User: The target is a DUF1320 domain-containing protein from Alistipes, possibly just one domain of it.

Target sequence: MTDLLITAAEVLETAFPSNEYVPEGMIVPARIETAQLGFLRPVFGKLYDKLGEEPYAAFCRTYIKPALAYYVRYLMVDEQCAAIGAAGVRQNKSAYTEAVPDSRLHRLRRQARNDADTLLDKAIDYVENNPAMFPEYDPKENIRRRVLIKGGFIL

Starting binder sequence: DDDDEEILYEIFKMFYLLFYLHDKVEDYYYDNIGDFDEETEEMFNELLLLINQMIEEVYEASQ

Co-folded model of the target and the binder:
Amino acid sequence: MTDLLITAAEVLETAFPSNEYVPEGMIVPARIETAQLGFLRPVFGKLYDKLGEEPYAAFCRTYIKPALAYYVRYLMVDEQCAAIGAAGVRQNKSAYTEAVPDSRLHRLRRQARNDADTLLDKAIDYVENNPAMFPEYDPKENIRRRVLIKGGFIL
Amino acid sequence: DDDDEEILYEIFKMFYLLFYLHDKVEDYYYDNIGDFDEETEEMFNELLLLINQMIEEVYEASQ
């Protein structure tokens, strides 16, 4: 089991405005783990395995938790319309047969992803500007440096 | 080669790429919304469902 780097309460406080009514119980450990394994592990490599340890507590609080909270929000947008992923098979042409979210959900998901990516890039920049503090980090193993070329749109 | 650590690393990279693909498909659909007939919209729905299933399968393989 992966050590979680953020609590459900911290996700809510960080990435969910107070005018959104998301119960803490909707933020399950597997969602947080998915966000960590999908977005942090492929970027930080061996450093990821150390992020829960004492030397990195301040880095984690300042740079990792904000990004991670928004990745959890990104994953949850479809779950706020709870039937989409689970109902994947045609039942009725109403809400339960649609994997394509409506326009409002699409914008919310894109916004959460853009915020998460921006915060992650700030964390990466900090690590790369302080290499002596992060000896386990290797930019050649960072998927955001190898695959996602900012000037190379996939069209 | 019998060491599964390399396979596990590739699984995590596949995770990242599947989320990226999902977003690109969704963005393409909404960039062209209104241009598709009902049959084409259903194909996008089925494609996104497949990508979500692949994400779940990769998550389970990583456990």
């Amino acid at each position: 089991m992966t050590d979680l780097l953020i609590t459900a309460a911290e996700v809510l406080e960080t990435a969910f405005p107070s005018n959104e009514y998301v119960p803490e119980g909707m933020i399950v450990p597997a969602r947080i783990e998915t966000a960590q394994l999908g977005f942090l592990r492929p970027v930080f490599g061996k450093l990821y395995d150390k992020l829960g340890e004492e030397p990195y507590a301040a880095f984690c609080r300042t740079y990792i938790k904000p990004a991670l909270a928004y990745y959890v929000r990104y994953l949850m947008v479809d779950e706020q319309c709870a039937a989409i992923g689970a109902a994947g098979v045609r039942q009725n042409k109403s809400a339960y047969t649609e994997a394509v979210p409506d326009s409002r959900l699409h914008r919310l998901r894109r916004q959460a992803r853009n915020d998460a990516d921006t915060l992650l890039d700030k964390a990466i920049d900090y690590v790369e500007n302080n290499p002596a503090m992060f000896p386990e980090y290797d930019p050649k193993e960072n998927i955001r440096r190898r695959v996602l070329i900012k000037g190379g749109f996939i069209l | 080669d019998d060491d599964d650590e390399e396979i596990l690393y590739e699984i995590f990279k596949m995770f990242y790429l599947l989320f990226y693909l999902h977003d690109k498909v969704e963005d393409y659909y909404y960039d062209n919304i209104g241009d598709f007939d009902e049959e084409t919209e259903e194909m996008f729905n089925e494609l996104l469902l497949l990508i979500n299933q692949m994400i779940e399968e990769v998550y389970e393989a990583s456990q």

All structures and outcomes here come from computational prediction, with no binding measured.

What does Y20Q do in the binder's first helix?

Expert: The mutant ranks higher and becomes the working design. Tyr20 only grazes the target's Arg113, Leu148 and Ile154, whereas glutamine hydrogen-bonds to Arg113. A flexible polar side chain probably suits that arginine better than a poorly seated ring.

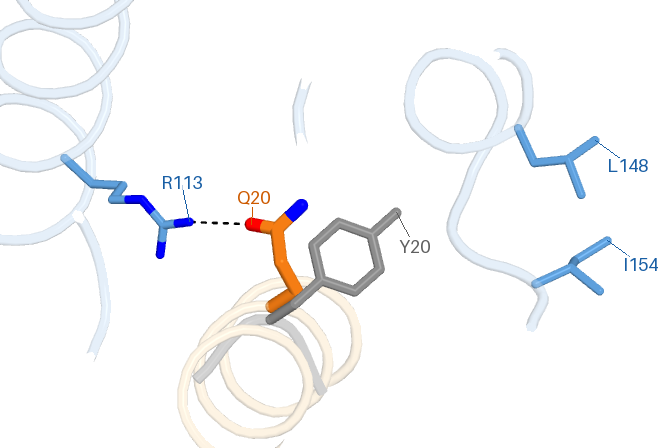
Y20Q near the target's Arg113, Leu148 and Ile154, with the old side chain gray, the new one orange and target residues blue. Each close-up shows one of several predicted models, with close polar atoms joined by dashes; a bond that most other predictions lack is treated as absent in the text.

User: What about N45K with L49Q, in the second helix?

Expert: The pair ranks about level, so neither change is kept. The binder's Asn45 hydrogen-bonds to the target backbone at Thr97 and Val100, and its Leu49 rests on the target's Ala99. Both replacements let go, as does the binder's Leu48, which suggests this patch contributes little.

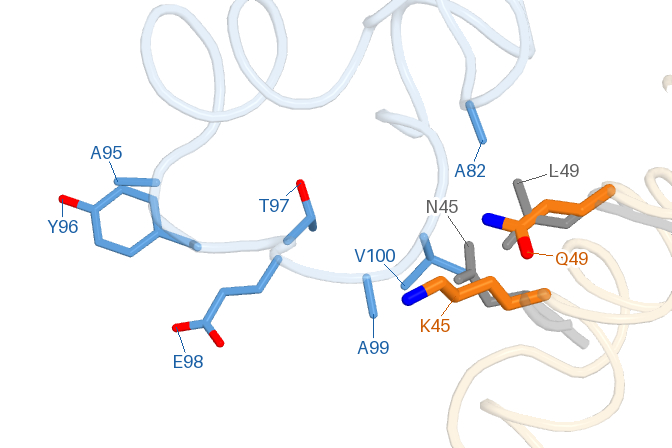
N45K and L49Q beside the target's Thr97, Ala99 and Val100.

User: And Y30K with L49V?

Expert: This mutant is far inferior by the score and is discarded. The binder's Tyr30 lies against the target's Val100, Ser103 and His106 and hydrogen-bonds to its backbone at Pro101. The mutant cannot be placed reliably, so its contacts are unknown. Since position 49 tolerates glutamine, the lost ring is the likelier cause, though it isn't isolated.

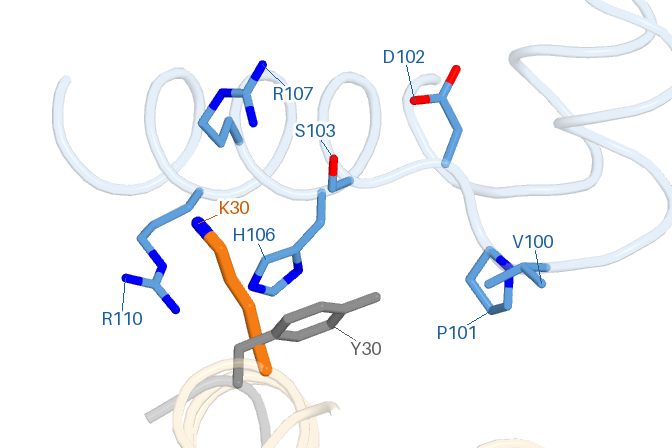
Y30K with the target's Val100, Pro101, Ser103 and His106.

User: How does Y16Q fare with D23E?

Expert: It ranks far lower, with no trustworthy binding arrangement, and is dropped. The binder's Tyr16 nestles among the target's Phe39, Pro42, Ile143 and Arg144, hydrogen-bonding to the last. Its Asp23 bonds to the target's Tyr74 and forms salt bridges with Arg110 and Arg113. Glutamine lacks the ring, and glutamate may reach too far; either could be responsible.

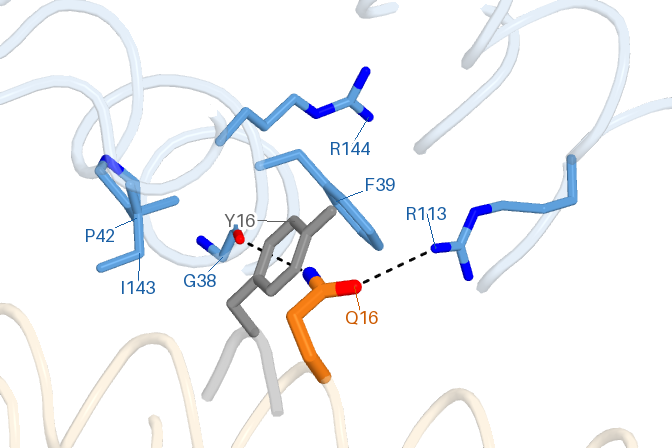
Y16Q among the target's Phe39, Pro42, Ile143 and Arg144.

User: What happens with F12Y?

Expert: The ranking hardly moves, and Phe12 stays in the binder. Phenylalanine sits against the target's Leu37, Arg41 and Pro42. Tyrosine keeps Leu37 and Arg41, but its hydroxyl finds no hydrogen-bond partner on the target.

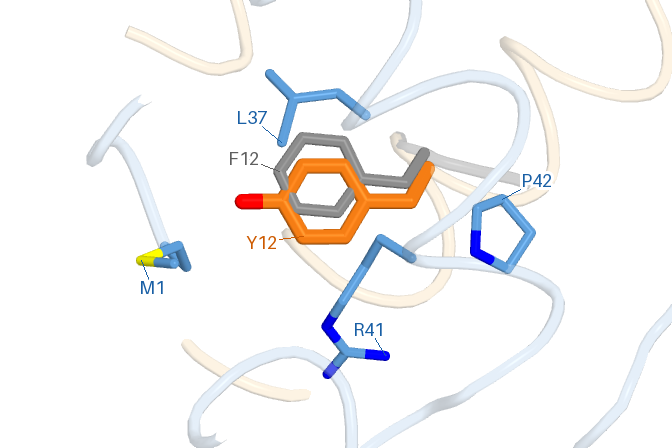
F12Y against the target's Leu37, Arg41 and Pro42.

User: And D27P with I55V?

Expert: They rank far lower and are not kept. The binder's Asp27 forms a salt bridge with the target's Arg110, while its Ile55 has no lasting contact with the target. The mutant's placement is uncertain. Proline removes the charge and tends to break helices, making it the main suspect, but valine is not cleared.

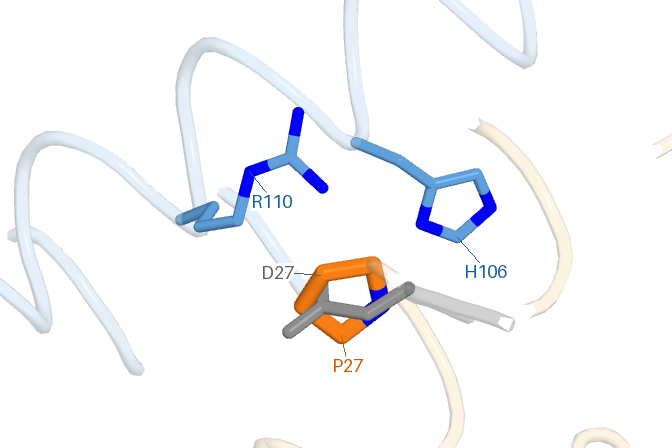
D27P near the target's His106 and Arg110.

User: What if F12Y is combined with N45K?

Expert: The result is a near tie, leaving the working design as it is. Tyrosine again covers the target's Leu37 and Arg41, while lysine trades Asn45's backbone hydrogen bonds for contact with the target's Glu98 and Ala99. The binder's Tyr9 and Glu26 gain polar links to the target's Glu141 and Arg110, respectively, without evident benefit.

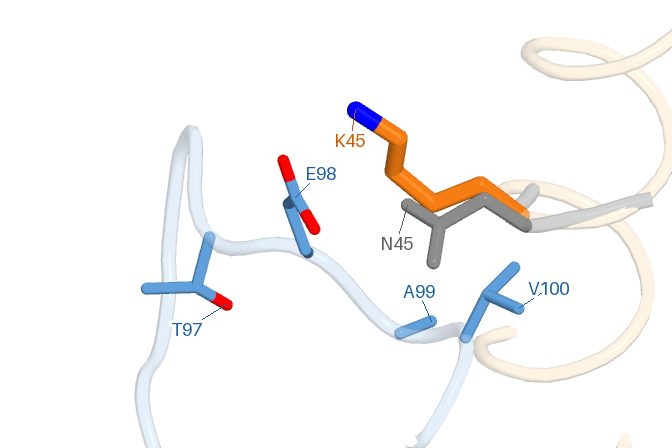
N45K beside the target's Thr97, Glu98, Ala99 and Val100.

User: What does E56M do in the second helix?

Expert: It ranks much the same and is set aside. Neither glutamate nor methionine engages the target consistently, so the added hydrophobic surface apparently goes unused.

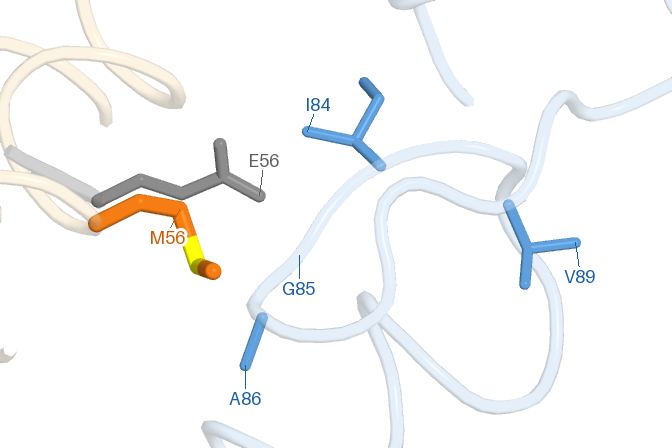
E56M with the target's Ile84, Gly85, Ala86 and Val89.

User: How about Y9T with E60Q?

Expert: This mutant is superior by the score, and both changes enter the working design. The binder's Tyr9 leans on the target's Arg41, whereas threonine hydrogen-bonds to it. Gln60 brushes the target's Ala86, where Glu60 had no regular partner. The hydrogen bond may help, but the two effects can't be separated.

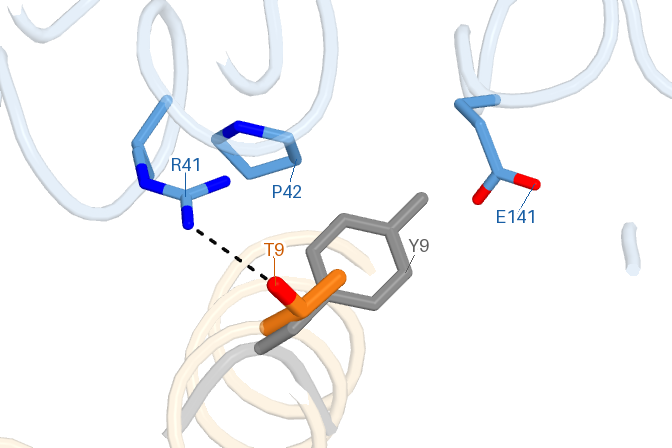
Y9T near the target's Arg41, Pro42 and Glu141.

User: And Y30H with L48A?

Expert: The pair ranks lower and is dropped. Histidine touches the target's Pro101 and His106 but loses Tyr30's backbone hydrogen bond and its contacts with Val100 and Ser103. Alanine gives up Leu48's hold on the target's Ala99 and Val100. The binder shifts, bringing its Glu26 near the target's like-charged Asp78. The smaller side chains may together leave this end undersupported.

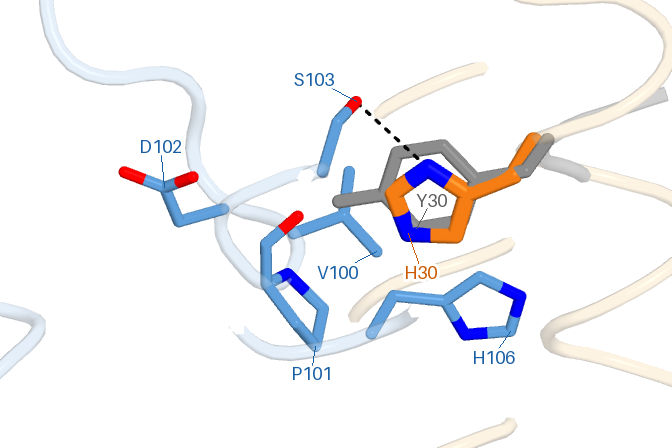
Y30H with the target's Val100, Pro101, Ser103 and His106.

User: What comes of F12P with Q53V?

Expert: It is inferior by the score, so the working design stands. Proline still meets the target's Arg41 and Pro42 but loses Leu37, and binder position 53 stays off the interface. The binder moves, and its Thr9 loses the hydrogen bond to Arg41. Replacing a ring with a helix breaker plausibly explains this, though valine may contribute.

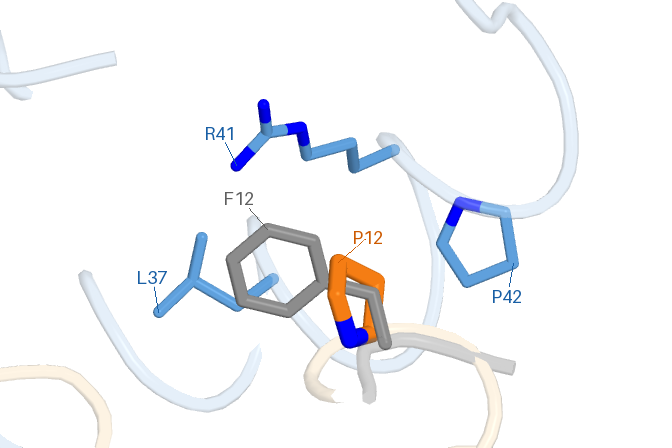
F12P against the target's Leu37, Arg41 and Pro42.

User: What about Y16K?

Expert: It ranks far lower and is discarded. With no dependable placement for the mutant, this single change shows how much the prediction relies on the binder's Tyr16. Lysine presumably cannot replace the ring against the target's Phe39, Pro42 and Ile143, and it would bring positive charge near Arg144.

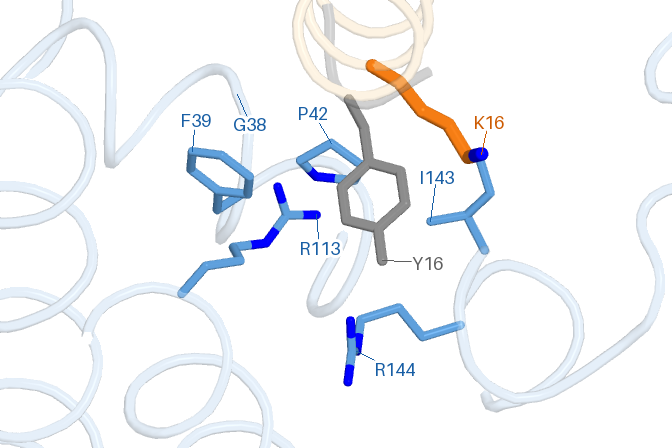
Y16K among the target's Phe39, Pro42, Ile143 and Arg144.

User: And F15M, next door?

Expert: The mutant ranks higher and takes over as the working design. The binder's Phe15 touches the target's Thr34, Leu37 and Gly38, while methionine keeps only Gly38. The binder's Gln20 also loses its hydrogen bond to the target's Arg113. These contacts don't explain the gain, though a flexible side chain might fit the helix surface more easily.

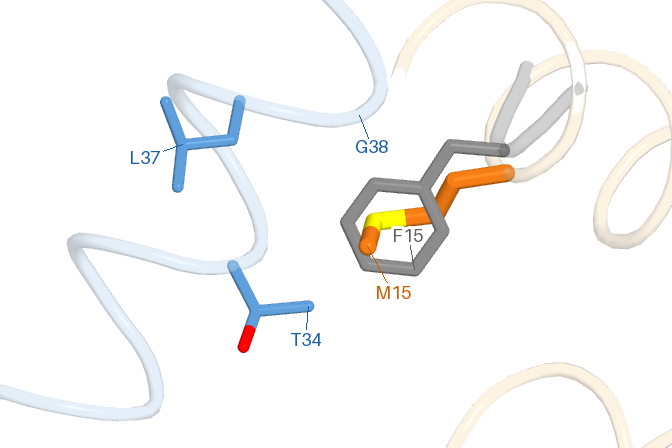
F15M facing the target's Thr34, Leu37 and Gly38.

User: How does Y16D do with L17I?

Expert: By the score it is far inferior, and neither change survives. The binder's Tyr16 and Leu17 both touch the target's Ile143, and the mutant's position is unresolved. Aspartate could in principle pair with the target's Arg144, but it lacks a ring, like the glutamine and lysine tried here. That shared loss is the likely cause, although isoleucine's effect is unknown.

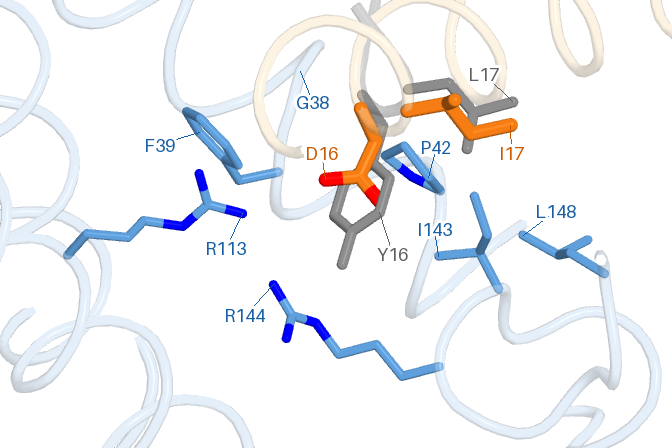
Y16D and L17I near the target's Phe39, Pro42, Ile143 and Arg144.

User: What about D1S with N45K?

Expert: Together they rank higher, and both join the working design. The binder's first residue is off the interface either way, and lysine gives up Asn45's hydrogen bond to the target backbone at Ala99. The binder's Tyr30 gains contact with the target's Asp102. The contacts offer no clear explanation, and N45K appeared earlier in level mutants, so neither change can take sole credit.

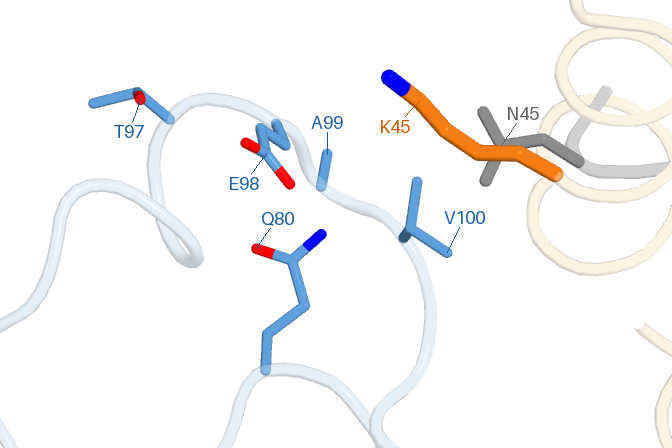
N45K near the target's Glu98, Ala99 and Val100.

User: What does F12W do?

Expert: It ranks about even and is not adopted. Tryptophan meets the target's Leu37 and Arg41 just as phenylalanine does, so the larger ring seems to fit without adding anything.

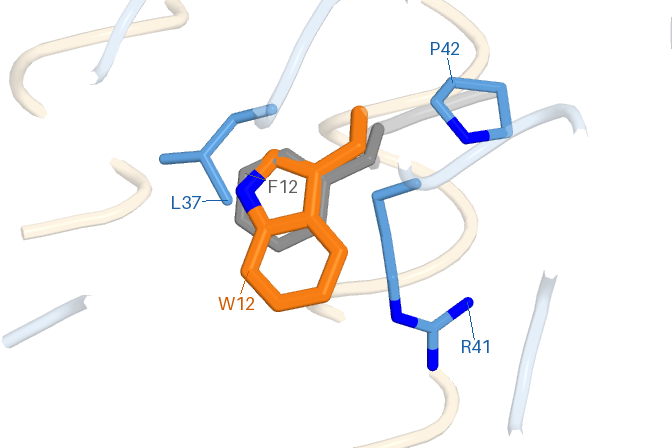
F12W against the target's Leu37, Arg41 and Pro42.

User: And I33L, in the loop between the binder's helices?

Expert: The score is essentially unchanged, and Ile33 remains. Neither side chain keeps contact with the target, consistent with a neutral swap between similar residues.

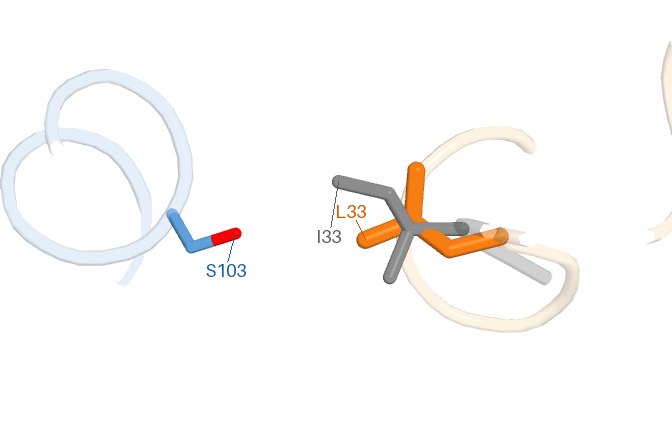
I33L with the target's Ser103.

User: How about D4R with F12Y?

Expert: This mutant also ranks level and is not kept. Binder position 4 stays clear of the target with either charge. Tyrosine adds the target's Pro42 to its Leu37 and Arg41 contacts, and the binder's Thr9 regains its bond to Arg41, with no apparent reward.

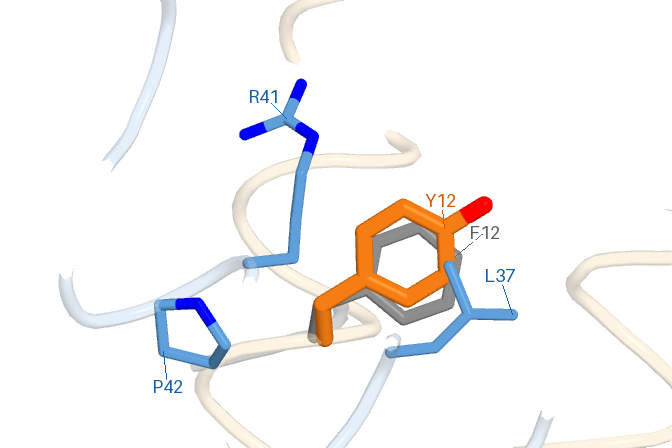
F12Y beside the target's Leu37, Arg41 and Pro42.

User: Which design comes out best overall?

Expert: The one carrying D1S, Y9T, F15M, Y20Q, N45K and E60Q. It ranks far higher than the start, and its interface is predicted with confidence.

Final sequence: SDDDEEILTEIFKMMYLLFQLHDKVEDYYYDNIGDFDEETEEMFKELLLLINQMIEEVYQASQ

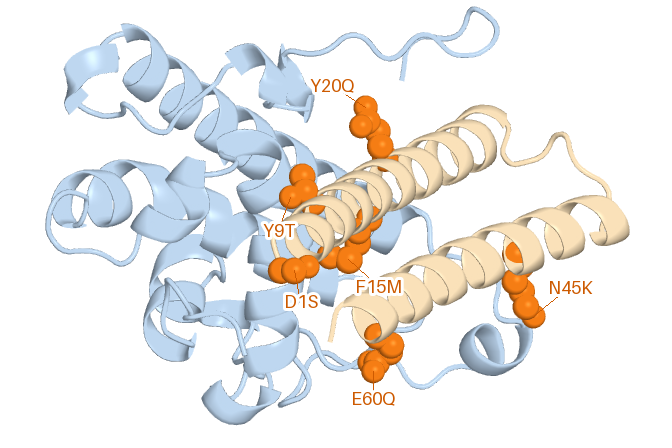
The final complex, with the target pale blue, the binder pale orange and the side chains that differ from the start as orange spheres.

User: What does this target want from a binder?

Expert: The predictions favor an interface carried mainly by the first helix. The best-supported requirement is the binder's Tyr16, against the target's Phe39, Pro42, Ile143 and Arg144. The binder's Phe19, never varied, covers the target's Thr34, Phe39, Tyr74 and Leu75. Binder position 12 accepts any of the aromatics tried, while flexible methionine is preferred at 15 and glutamine at 20.

Farther along, the binder's acidic Asp23, Glu26 and Asp27 meet the target's Arg109, Arg110 and Arg113, and its Tyr30 lies against the target's Asp102, Ser103 and His106. Mutants altering 23, 27 or 30 all rank lower, though always with a second change present. In the second helix, the binder's unvaried Tyr59 hydrogen-bonds to the target's Glu33, while positions 45 and 56 appear permissive.

The predictions argue against trading the tyrosines at 16 and 30 for smaller polar or charged residues, and against proline in the first helix. Extra contacts alone are no guarantee of stronger predicted binding.